Nanobody swaps against a LuxR-type helix-turn-helix protein

The target was an HTH luxR-type domain-containing protein from Actinomycetota, possibly just one domain of it. The site was a helical surface rich in alanine and leucine, together with neighboring loops.

Target sequence: MRDLGDRSRVGAKGAGALTSREREILRLVAQGLTNAEIAGRLYISTRTAGNHVSNILTKLGLRSRAEAAAYAALHPAG

Starting nanobody: DVQLVESGGGSVQAGGSLRLSCAASGRTSDTKADAWFRQAPGKEREFVVAINLSSGSTSYADSVKGRFTISVDNAKDTVYLQMNSLKPEDTAVYYCAAIVQRSPSSRPTFYWGLGTQVTVSS

All structures and outcomes here were computed rather than measured, so they are plausible but untested predictions. Residues are numbered sequentially along each chain, not by an antibody scheme.

At the start, the binder's framework residues F37 and F47 lay against target A66 and A70, while K32 and A33 in CDR1 met target L74. From CDR3, I99 touched target A70, P108 met target L62 and Y71, and F110 rested on target E67 and A70. Each candidate made swaps in the running best binder, initially this design, and was compared with it.

1. A50L/F110D ranked far worse. In CDR2, A50 had only grazed target A70 and A73, and after the swaps the binder could not be placed reliably. Aspartate at 110 traded an aromatic ring for a negative charge near target E67, a plausible penalty, though leucine may also have crowded the helix.

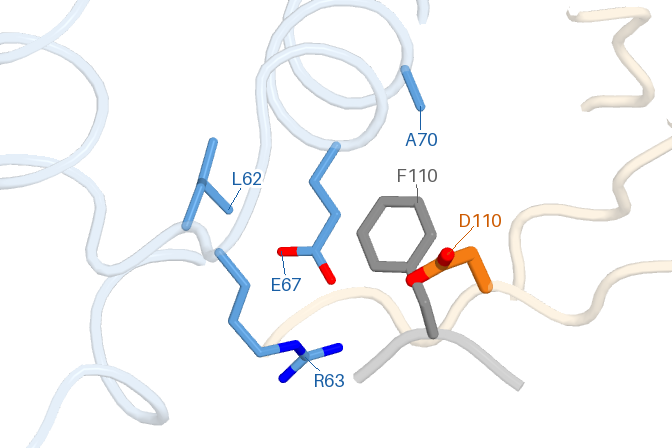
F110D is shown with target L62, R63, E67 and A70, with the old side chain gray, the new one orange and the target's residues blue. Only one of the repeated predictions is pictured each time, with dashes for its possible hydrogen bonds; the discussion ignores those that don't recur across predictions.

2. A33V/S105Q/R107Q was computed to be favorable and became the running best. The larger V33 reached target A73 as well as L74. In CDR3, Q105 lost the backbone hydrogen bond that serine had made with target K13. Where R107 had leaned on target G61, Q107 lay against target K13 and L60 and hydrogen-bonded to the backbone of K59. Elsewhere, binder A50 settled on target A70, W112 met target E67, and Q101 hydrogen-bonded to target Y71, while P108 left target L62. The fit seemed closer overall, but no single swap could take the credit.

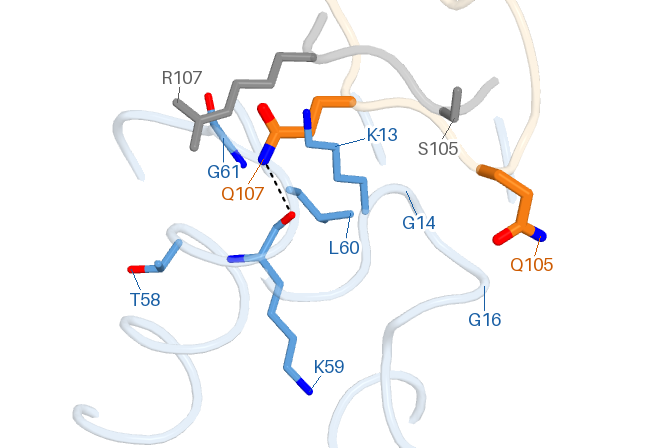
R107Q and S105Q are shown with target K13, G14, G16 and T58 through G61.

3. K32S/I99M/P108V ranked far worse. The original residues had touched target L74, A70 and Y71, respectively, and no dependable arrangement emerged without them. Disturbing several supports along one helix may have been too much.

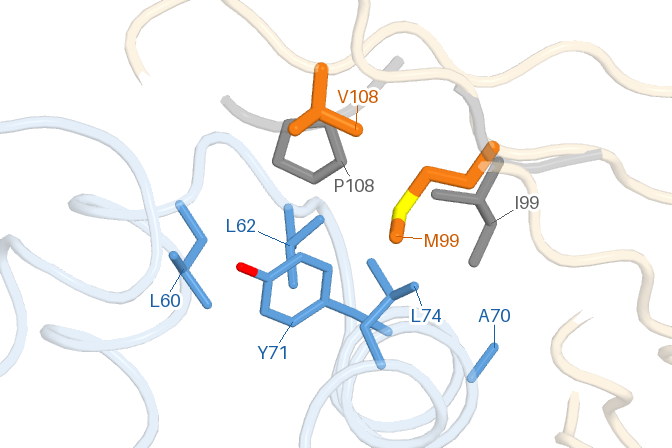
P108V and I99M are overlaid on the earlier pose, near target L60, L62, A70, Y71 and L74.

4. N52L/Q105Y/P108F was computed to be strongly unfavorable, leaving the binder's position uncertain. N52 in CDR2 had hydrogen-bonded to the backbone of target A73, which a leucine side chain cannot do. Phenylalanine also replaced a compact proline beside target Y71, while Q105 had only brushed target K13 and G14.

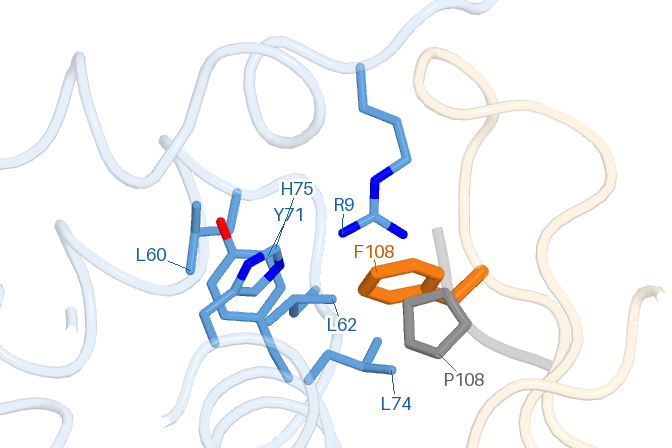
P108F appears with target R9, L60, L62, Y71, L74 and H75.

5. With S59Y/P108S/F110H, the design ranked far worse and gave no trustworthy complex. Binder S59 in CDR2 had scarcely reached target A30, but P108 had rested on target Y71, and F110 on target L62, E67 and A70. More polar side chains probably suited this largely nonpolar patch poorly.

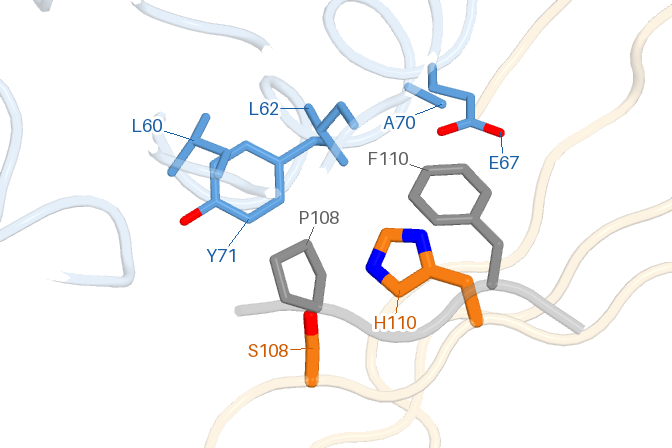
F110H and P108S are laid onto the earlier pose, beside target L60, L62, E67, A70 and Y71.

6. S59G/P108G ranked far worse. Even with F110 intact, the binder found no clear placement. Glycine removed the proline ring that had met target Y71 and may have loosened CDR3, although the swap at 59 could have contributed.

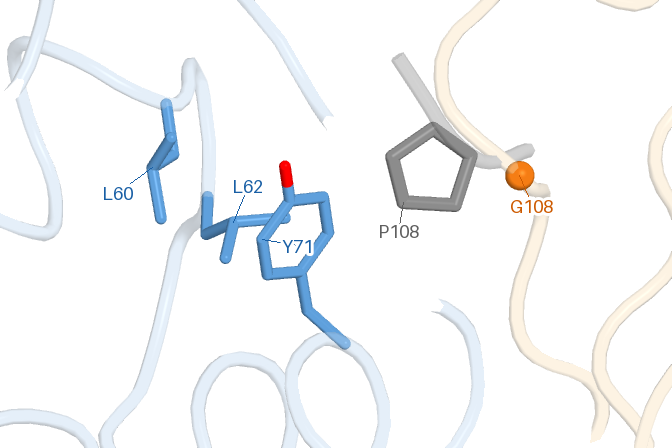
P108G is drawn with target L60, L62 and Y71.

7. Q105T/F110N was computed to be highly unfavorable, with no reliable model of the complex. Because Q105 had made only glancing contact, the likelier cause was a small polar amide replacing the ring that had covered target L62, E67 and A70.

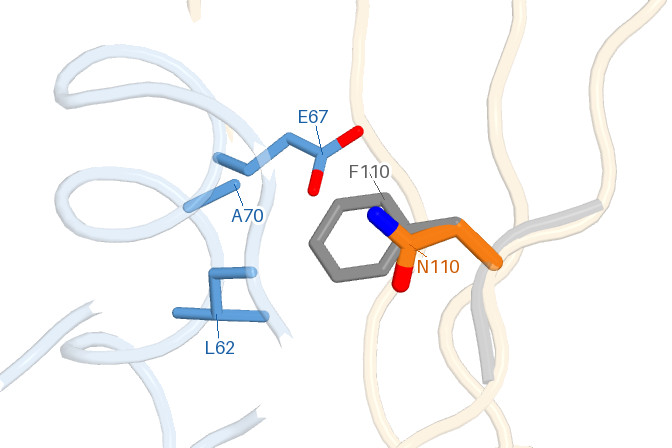
F110N is overlaid on the earlier pose, with target L62, E67 and A70.

8. The pair A35I/F110H ranked far worse. Binder A35 had just reached target A70, which F110 also touched, and the new contacts could not be established. Isoleucine may have needed too much room, or histidine may have been too polar a substitute.

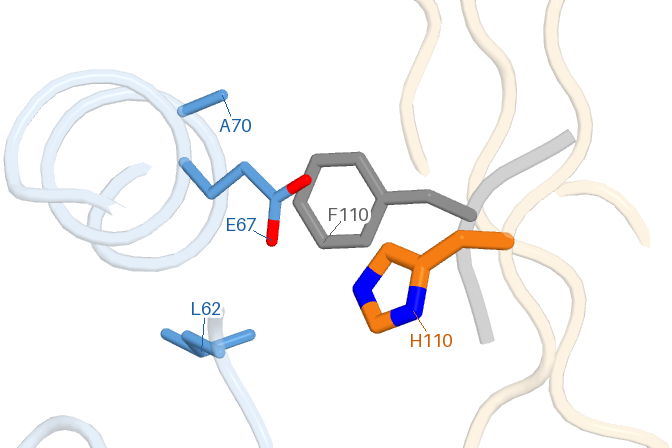
F110H is placed on the earlier pose, next to target L62, E67 and A70.

9. For P104G/P108Y/F110P, the result was computed to be strongly unfavorable. P104 had shared a backbone hydrogen bond with target A15, while P108 and F110 had covered target Y71 and its surroundings. No convincing placement remained, perhaps because moving prolines around reshaped CDR3.

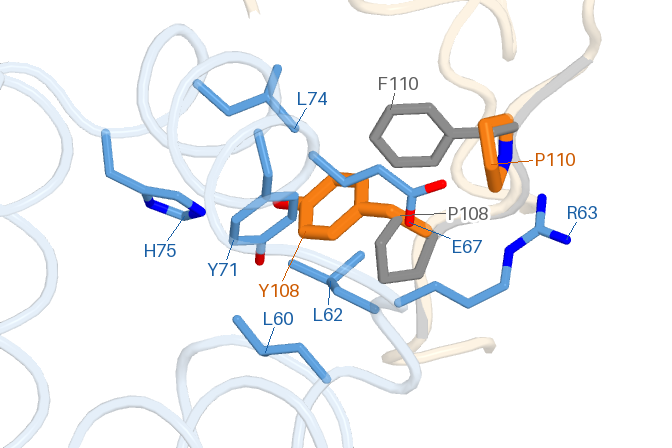
P108Y and F110P appear among target L60, L62, R63, E67, Y71, L74 and H75.

10. P104I/S106G/Q107D ranked far worse. D107 formed a salt bridge with target K13, but gave up glutamine's contact with target L60 and its bond to the K59 backbone. I104 lost the backbone bond to target A15, and G106 lost a light touch on target G14. Binder A50 and Q101 also lost their respective contacts with target A70 and Y71. The new charge pair apparently could not repay these losses.

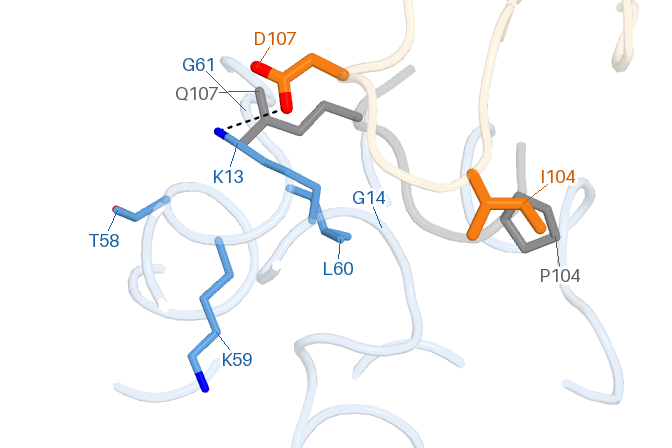
Q107D and P104I are shown with target K13, G14 and T58 through G61.

11. Q101L/Q107M/F110R was computed to be very unfavorable, and the binder's orientation was unresolved. Leucine and methionine could not reproduce the glutamines' hydrogen bonds to target Y71 and K59. Arginine might have paired with target E67, but probably made a poor cover for the nonpolar residues beside it.

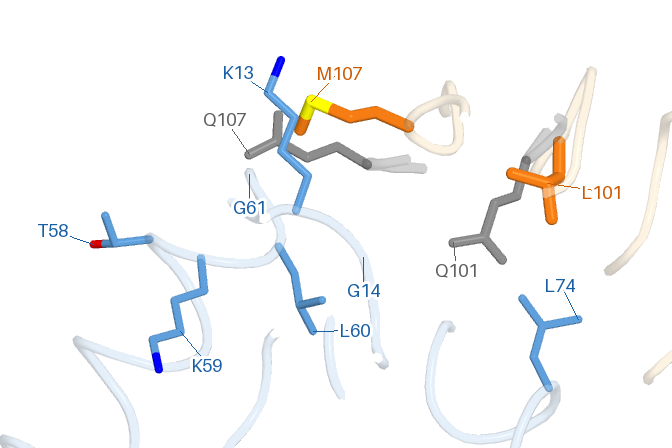
Q107M and Q101L are overlaid on the earlier pose, with target K13, G14, T58 through G61, and L74.

12. The candidate carrying S59L/I99Y/S106T ranked far worse and lacked a dependable fit. Both serines had been marginal to the interface, whereas I99 had sat directly on target A70. Tyrosine may have been too bulky there.

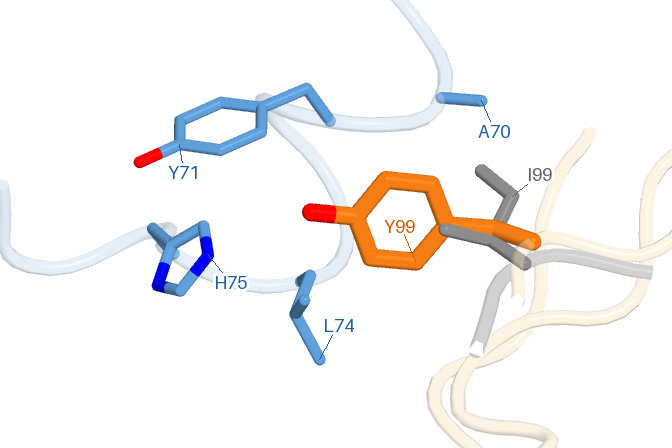
I99Y is drawn beside target A70, Y71, L74 and H75.

13. P108Y/F110Y ranked far worse, with no secure placement on the patch around target L62 and Y71. Position 110 gained only a hydroxyl, but 108 changed greatly in size and backbone freedom, so tyrosine at 110 could not be judged alone.

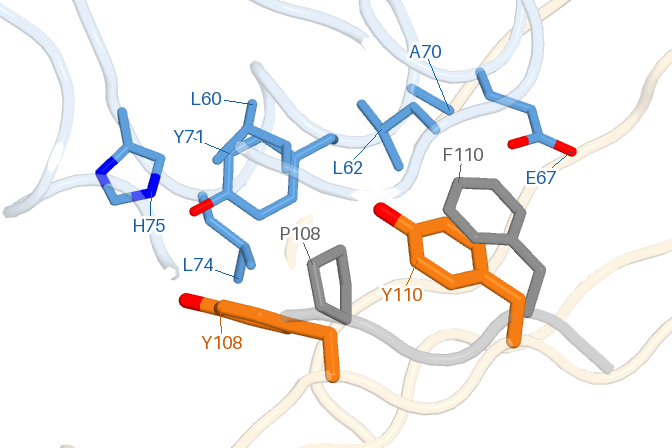
F110Y and P108Y are laid onto the earlier pose, near target residues including L62, E67, A70 and Y71.

14. I99E/F110L was computed to be strongly unfavorable. Both original residues had touched target A70, and their replacements yielded no reliable complex. Burying a glutamate there would probably be costly, and leucine lacked phenylalanine's broad, flat face.

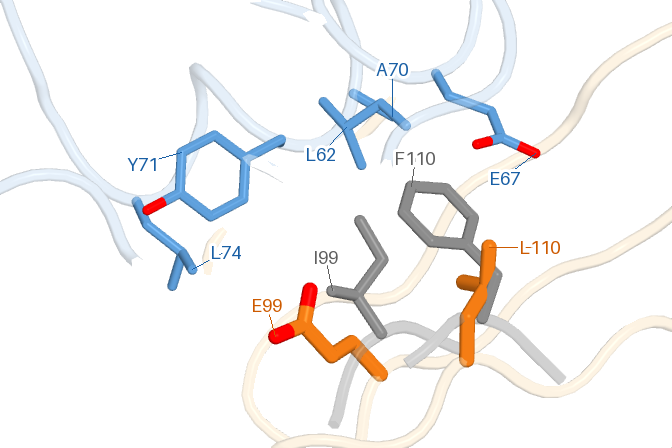
I99E and F110L are placed on the earlier pose, with target L62, E67, A70, Y71 and L74.

15. V33A/Q107R, which restored two starting residues, ranked worse. A33 kept target L74 but lost A73, and R107 returned to target G61, giving up K13, L60 and the K59 bond. Binder N52 gained a hydrogen bond to the backbone of target L74, but A50 lost its packing and Q101 its bond. Since Q105 remained, this suggested that V33, Q107 or both had contributed to the earlier gain.

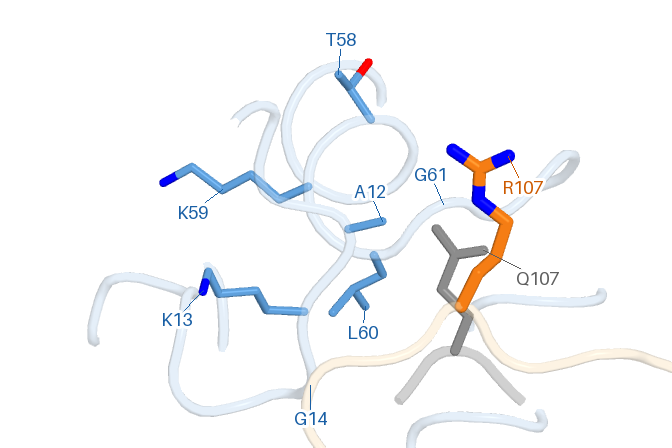
Q107R appears with target A12 through G14 and T58 through G61.

16. With V33A/I99S, the design ranked far worse and could not be positioned with confidence. Both swaps trimmed branched, nonpolar side chains, presumably leaving target A70, A73 and L74 less well covered.

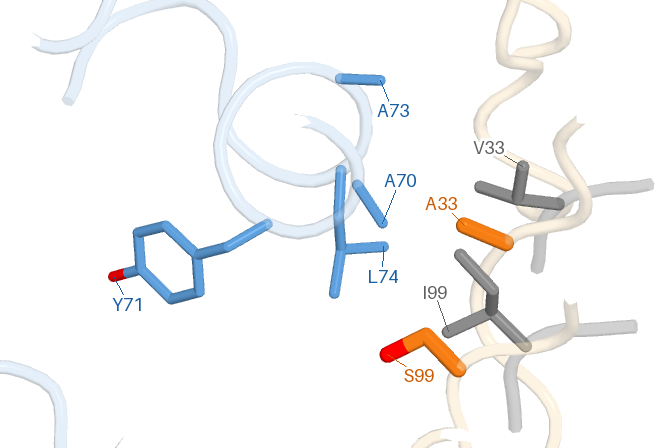
V33A and I99S are shown with target A70, Y71, A73 and L74.

17. T58A/Q101A was computed to be favorable and became the running best. Binder position 58, in CDR2, had no persistent target contact before or after. A101 gave up the hydrogen bond to target Y71 and only grazed target L74. Meanwhile, Q107 added a hydrogen bond to the backbone of the target's own T58, and P108 reached target L60. A smaller residue at 101 may have let CDR3 settle closer, though neither swap was tested alone.

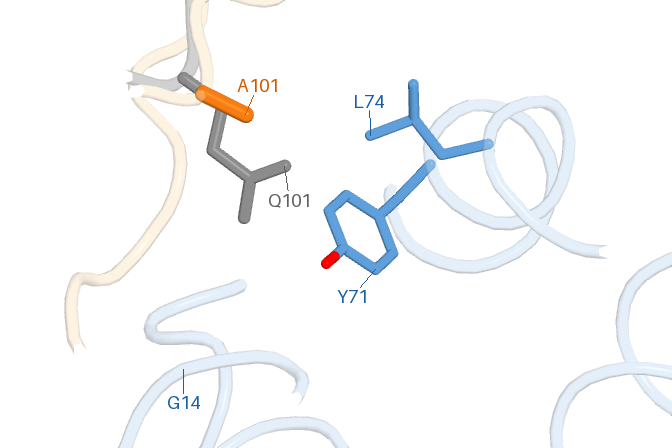
Q101A is drawn with target G14, Y71 and L74.

The overall best carried A33V/T58A/Q101A/S105Q/R107Q. It ranked far better than the start, and its interface was predicted with moderate confidence.

Final nanobody: DVQLVESGGGSVQAGGSLRLSCAASGRTSDTKVDAWFRQAPGKEREFVVAINLSSGSASYADSVKGRFTISVDNAKDTVYLQMNSLKPEDTAVYYCAAIVARSPQSQPTFYWGLGTQVTVSS

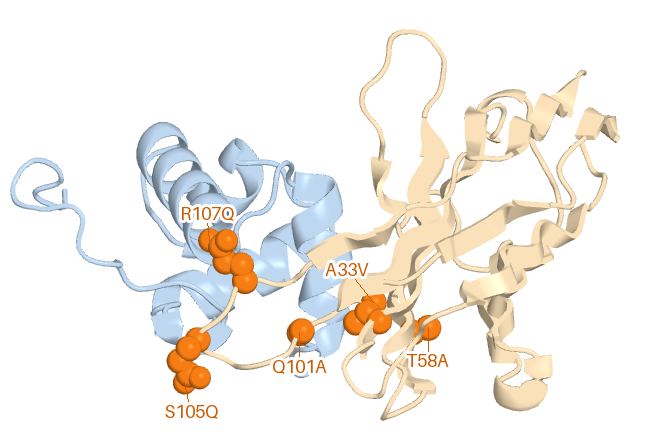
The whole final complex is shown with the target pale blue, the binder pale orange and the side chains that differ from the start as orange spheres.

For this target, the predictions favored nonpolar cover over the helix from A66 to L74. The binder supplied it with aromatic F37 and F47, small A50, and branched V33 and I99, flanked by K32 on target L74 and W112 on target E67. In CDR3, they favored a compact proline at 108 against target L60 and Y71, and phenylalanine at 110 against target L62 and E67. The favored hydrogen bonds went to the target's backbone, from binder N52, Q107 and the main chain of P104, while alanine sufficed at 101.

The predictions argued against a charged residue at 107 and against replacing I99, P108 or F110. Every candidate that altered one of those three ranked far worse, although swaps always came in groups, so each position's own share remained an inference.